Side chains at the interface of a minibinder and a WXG100 protein

The starting design is a 71-residue minibinder whose two helices lie against a largely helical target, a WXG100 family type VII secretion target from Helicobacter. The structures and all changes in binding described here come from prediction, not measurement.

Target sequence: MHVHVNADELEKFAREIKSFLDTQQNATSRLRGAFNRVKSSWQDNKCKEFENNFSDLVNRLLRFNELAQGDINHLKKLIAVQREYERTRHGR

Starting design: MAINKILEKIEAFVDYAEELNKSGIPEDKKDKILFKAGKKLVKELQGLLKKIMEEYEELKKEIFKEVFGEN

This is the structural model for those sequences.
């Protein structure tokens, strides 16, 4: 499988995924913080079903964020390989 | 982006819950109100989460297409 783009374009794509991930992580953190405030008020909790569904949602977001970080890490490896390739190919 | 819609809906729900806390209404009335609103919110958030995953898959498809080409 050959990399079709230069290393700078790969770095741009990694920044796009990082920007998406930063937005996701910020939203997840705000959601957790907001729920913790509400949860303190619901300690008797007739809203146990909501709490369980919300925890599931947060866990899904956390796993998704881990997958996106893994994609960034994969792109970082490709960037290193592509930069080495370009140094040998573009030594004009 | 769907994440902006999630943030808006979450912030609105949090504001609503905090106002109910400050209102001094009985706990079981508060629980009933928040349970109804929360069920509706959970359904909407599950749909938006699916849309976020689709947005990311489309981004990855475009990146893979650009990086490795179509052959």
């Amino acid at each position: 499988m050959h990399v079709h783009v230069n290393a700078d374009e790969l770095e741009k794509f990694a920044r796009e995924i990082k920007s998406f991930l930063d937005t996701q992580q910020n939203a997840t953190s705000r959601l957790r913080g907001a729920f913790n405030r509400v949860k303190s008020s619901w300690q008797d909790n007739k809203c146990k079903e909501f709490e369980n569904n919300f925890s599931d949602l947060v866990n899904r977001l956390l796993r998704f964020n881990e997958l996106a970080q893994g994609d960034i890490n994969h792109l970082k490896k490709l960037i290193a390989v592509q930069r080495e390739y370009e140094r040998t190919r573009h030594g004009r | 982006m769907a994440i902006n819609k999630i943030l808006e809906k979450i912030e609105a729900f949090v504001d609503y819950a905090e106002e109910l806390n400050k209102s001094g209404i009985p706990e079981d009335k508060k629980d009933k109100i928040l349970f109804k609103a929360g069920k509706k919110l959970v359904k909407e958030l599950q749909g938006l989460l699916k849309k976020i995953m689709e947005e990311y898959e489309e981004l990855k498809k475009e990146i893979f297409k650009e990086v490795f080409g179509e052959n």

On binder helix 1, I3, L7 and I10 follow the target's stretch from Q24 to L31, F13 meets target W42 and F50, and E11 and E18 pair with target R30 and R37. Along helix 2, binder L34, V42, L49 and Y56 meet target W42, F50, L57 and F64 in turn, and the far end reaches the target's N-terminus. Each mutant is compared with the parent, the best design so far. Swaps are always in the binder.

The first mutant combines V14Y and V67S, and predicted affinity decreases sharply. In the parent, V14 on helix 1 only grazes target A34 and R37, while V67, near the end of helix 2, nestles among target V3, L10 and F13 and shares a backbone hydrogen bond with target H4. The mutant cannot be placed reliably on the target. Tyrosine may be too bulky, or serine too polar for a hydrophobic patch, but the effects cannot be separated.

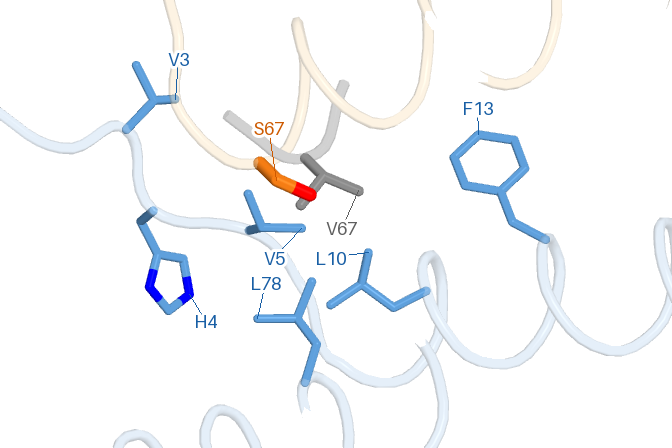
V67S near target V3, H4, L10 and F13, with the old side chain gray, the new one orange and target residues blue. These views use one predicted model apiece and draw its polar contacts as dashes; a bond that most other predictions lack is treated as absent in the text.

I10W with Y56W gives a far poorer predicted binder. The parent's I10 rests against target L31. Its Y56 sets a ring among target I17, F20, F64 and A68 and hydrogen-bonds to target D71. No dependable arrangement emerges for the mutant, perhaps because tryptophan overfills one or both sites.

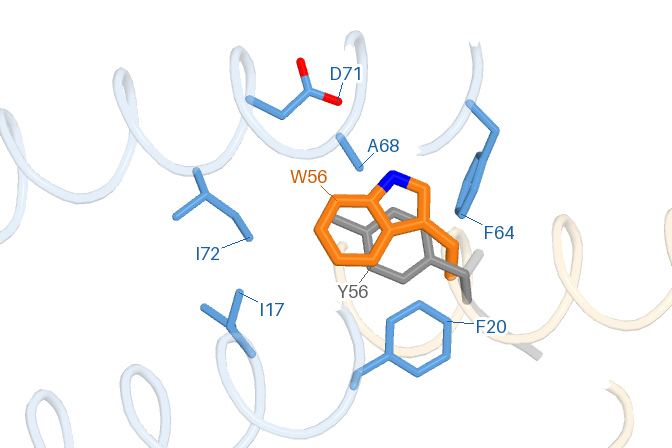
Y56W among target I17, F20, F64, A68 and D71.

Y56I alone is predicted to be severely damaging, and the binder's placement is again uncertain. Isoleucine is hydrophobic, but it has neither the broad ring that lies against target F20 and F64 nor a hydroxyl for target D71. This single swap suggests that hydrophobicity is not enough here, though it does not tell us which lost feature matters more.

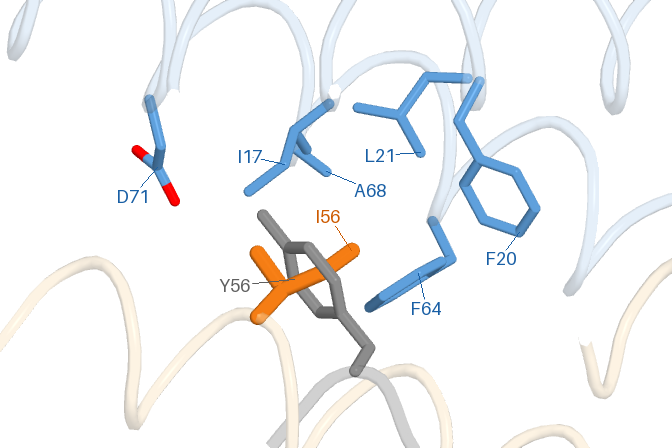
Y56I with target I17, F20, F64 and D71.

When Y56V is paired with F68A, predicted affinity decreases steeply, leaving no trustworthy complex to inspect. Alanine removes the ring that touches target M1, and valine has the same shortcomings as isoleucine at position 56. Losing the tyrosine could well account for the result, so the cost of F68A remains unknown.

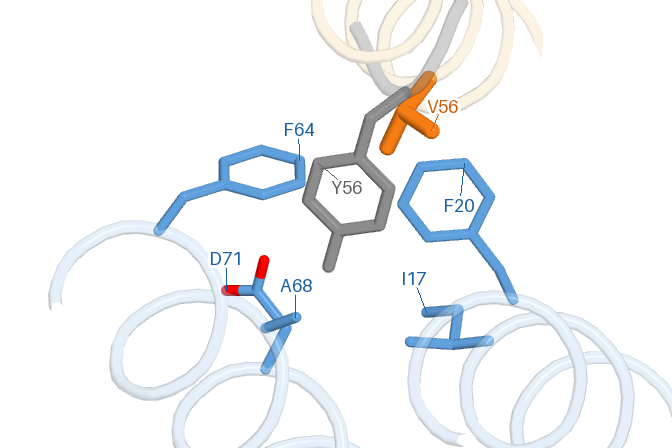
Y56V laid onto the parent's pose, with target I17, F20, F64, A68 and D71.

With I6M, on helix 1, predicted affinity increases. Isoleucine has no consistent partner on the target, whereas methionine reaches target L31 and L57. Its longer, unbranched side chain probably spans a gap to these leucines and buries more nonpolar surface. Distant contacts also shift, including a new salt bridge from binder E66 to target K12. This mutant becomes the parent.

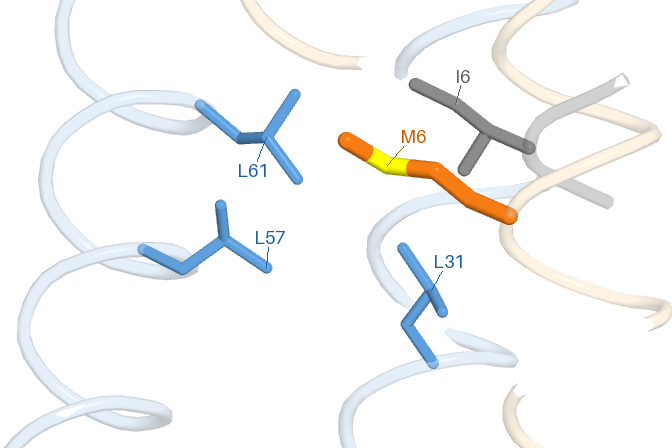
I6M with target L31, L57 and L61.

The L7E mutant is a poorer predicted binder. Leucine lies against target R30 and L31; glutamate instead touches target A27 and forms a salt bridge with the arginine. A charge pair must repay the cost of shedding water, and this one apparently does not make up for the lost hydrophobic contact with target L31.

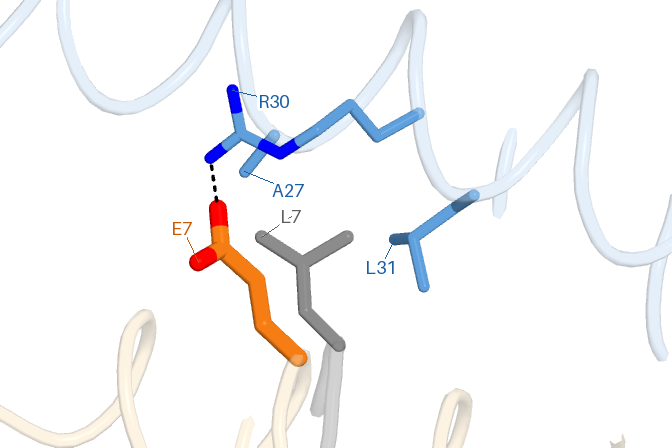
L7E beside target A27, R30 and L31.

M6G and D28E together are predicted to be damaging. Glycine gives up methionine's contacts with target L31 and L57, and it also tends to destabilize helices. Position 28, early in helix 2, does not steadily engage the target with either acidic side chain. M6G is therefore the likelier cause, although it is not tested alone.

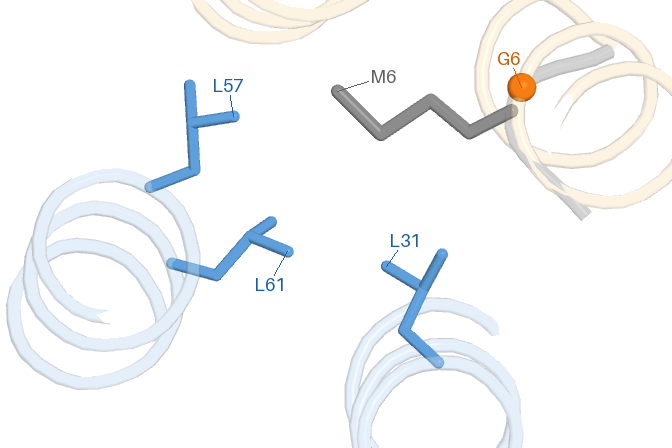
M6G with target L31, L57 and L61.

L34V, on helix 2, is inferior by the score. Both leucine and valine touch target W42, so the partner is unchanged. Valine is shorter and branches close to the backbone, and it may cover less of the tryptophan ring or suit the helix less well.

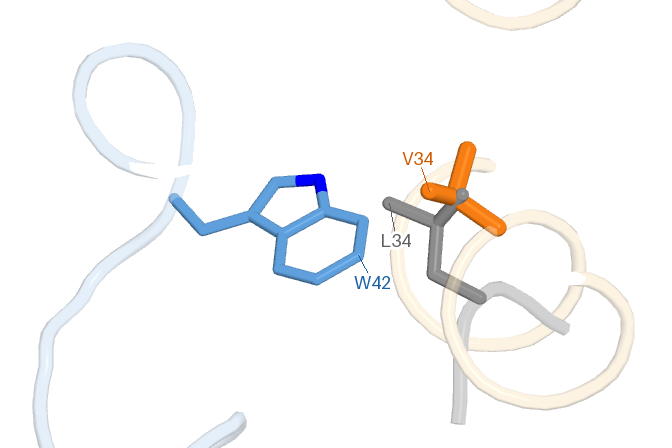
L34V next to target W42.

At the same position, L34F is predicted to be tolerated, with about the same outcome as the parent. Phenylalanine keeps the contact with target W42 and adds target V38, while nearby binder D31 trades target D44 for a salt bridge with target K46. Binder F35, however, loses touch with target W42. The site seems to need at least leucine's bulk without rewarding more, and L34 stays.

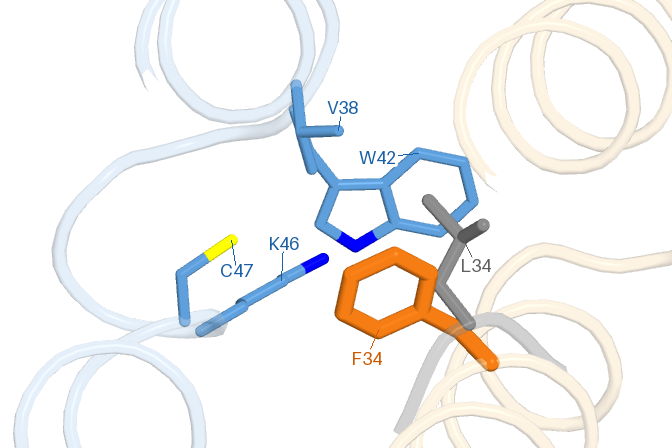
L34F with target V38, W42 and K46.

V42M, further along helix 2, is predicted to be advantageous. Valine meets target F50 and N53, and methionine keeps both while extending to target F54. A flexible, sulfur-containing side chain fits well against aromatic rings, and with no contact changes elsewhere, that added reach is the likely explanation. The parent now carries I6M and V42M.

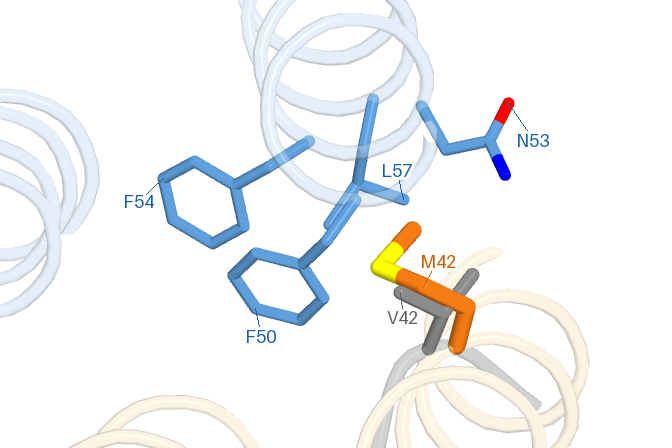
V42M among target F50, N53, F54 and L57.

Back on helix 1, L7Y decreases predicted affinity. Tyrosine touches target R30 and L31 just as leucine does, and binder E11 even gains a salt bridge with target R37, so the contacts do not explain the loss. Taken with L7E, the result suggests a preference for a medium-sized aliphatic side chain.

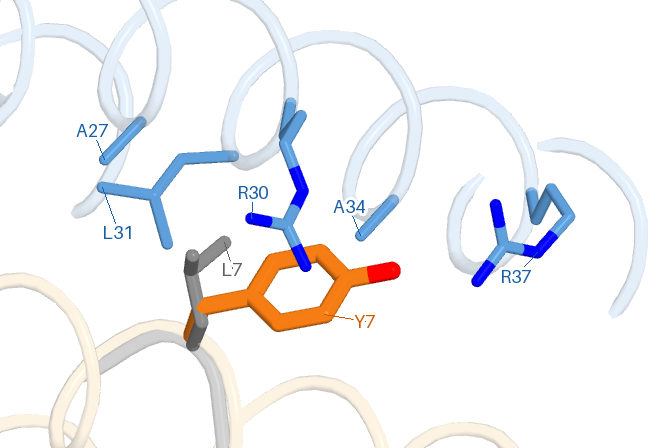
L7Y beside target A27, R30, L31 and A34.

The mutant carrying E11L and D31W is inferior by the score. In this parent E11 has no lasting target contact, and leucine only brushes target A34 and R37. Binder D31 hydrogen-bonds to target W42 while sitting close to the like charge of target D44. Tryptophan leans on target K46 instead, removing both the repulsion and the hydrogen bond. Links from binder D15 to target R37 and from binder N21 to the backbone of target S41 also disappear. These polar losses may outweigh the relief, but neither swap can be blamed alone.

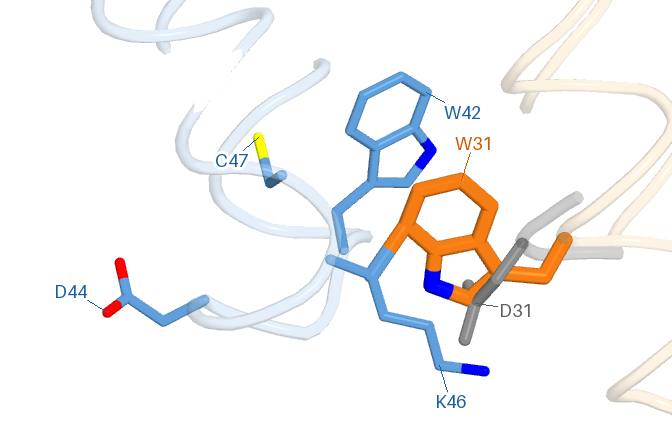
D31W near target W42, D44 and K46.

Combining I52R and V67F on helix 2 yields a poorer predicted binder. Arginine retains isoleucine's contact with target F64, lies against target F20, and hydrogen-bonds to that residue's backbone and to target Q24. Phenylalanine adds target V3 and L10 to valine's contact with target V5. Meanwhile, binder M1 loses target F20 and T23, and binder I3 loses target Q24. The arginine may be displacing the binder's own N-terminus, although the pair leaves the cause open. Local gains can come with losses elsewhere.

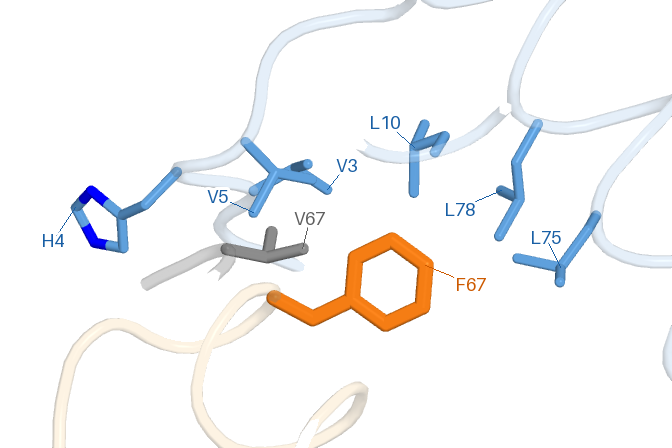
V67F with target V3, V5 and L10, the parent laid onto the mutant's pose.

D28W leaves predicted affinity essentially unchanged. Neither aspartate nor tryptophan holds a contact with the target, and a large hydrophobic group presumably offers little when it has nothing to rest against. The parent keeps D28.

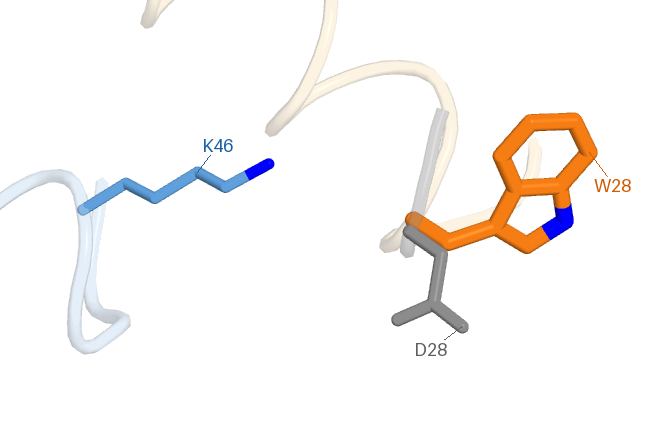
D28W with target K46.

M42Y together with Y56V is predicted to be highly damaging, and no reliable binding mode is found. Tyrosine may be too rigid for the space methionine occupies among target F50, N53 and F54. Yet valine again removes the ring and hydroxyl at position 56, and every mutant lacking Y56 fares very poorly, so this one says little about M42Y itself.

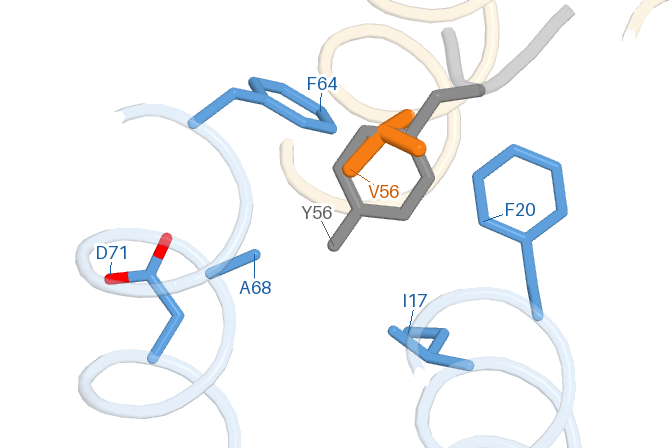
Y56V among target I17, F20, F64, A68 and D71.

V14A with I63N makes a better predicted binder. On helix 1, valine in this parent touches target R37 and V38, and alanine keeps only the arginine. On helix 2, isoleucine lies against target F13 and E16; asparagine stays on the ring and hydrogen-bonds to the glutamate. An amide plausibly suits this partly charged spot, while the small, helix-favoring alanine may let helix 1 settle, as binder I10 now reaches target F50. The credit cannot be divided, and both swaps are kept.

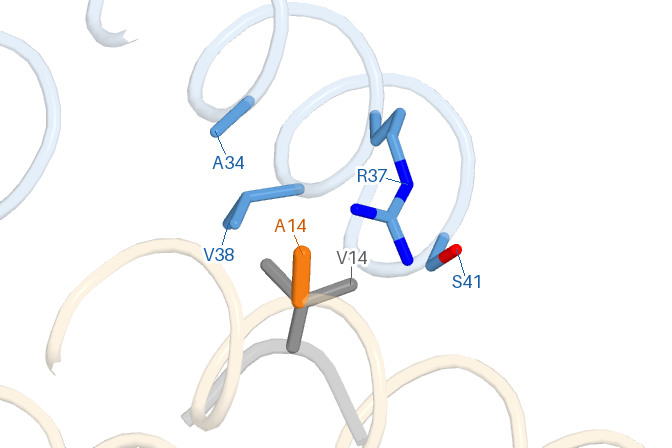
V14A near target A34, R37, V38 and S41.

The best design of the series thus carries I6M, V14A, V42M and I63N. It is a far better predicted binder than the starting design, and its interface is modelled with confidence.

Final design: MAINKMLEKIEAFADYAEELNKSGIPEDKKDKILFKAGKKLMKELQGLLKKIMEEYEELKKENFKEVFGEN

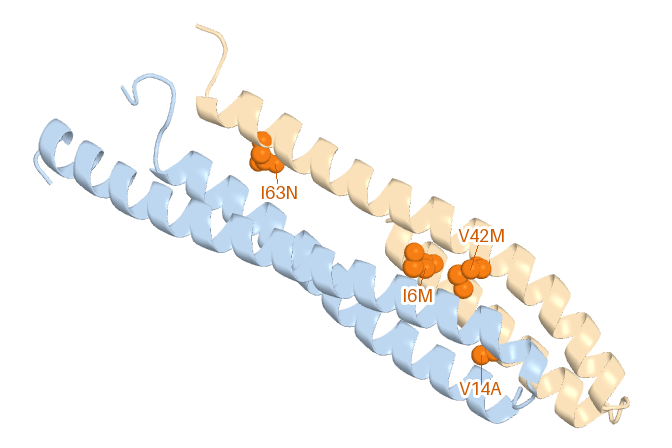
The whole final complex, with the target pale blue, the binder pale orange and the side chains changed by I6M, V14A, V42M and I63N as orange spheres.

Against this target, the predictions favor a long hydrophobic face with polar partners along its edges. The clearest preference is for tyrosine at binder position 56, with its ring among target I17, F20, F64 and A68 and its hydroxyl at target D71. Methionine is favored at position 6, reaching target L31 and L57, and at position 42, reaching target F50 and F54. Leucine suits position 7, and either leucine or phenylalanine at 34 covers target W42. Binder I10, F13, L45, L49 and V67 extend the modelled hydrophobic face, though none is tested alone. Alanine at 14 and asparagine at 63 are favored as a pair.

The predictions argue against an aliphatic replacement for Y56, a shorter side chain at 34, and glutamate or tyrosine at 7. Less certainly, since the evidence comes from double mutants, they discourage glycine at 6 and bulky swaps that disturb the polar contacts around target S41 and W42 or the binder's own N-terminus. Added size appears most useful where a flexible side chain can reach hydrophobic target surface without displacing its neighbors.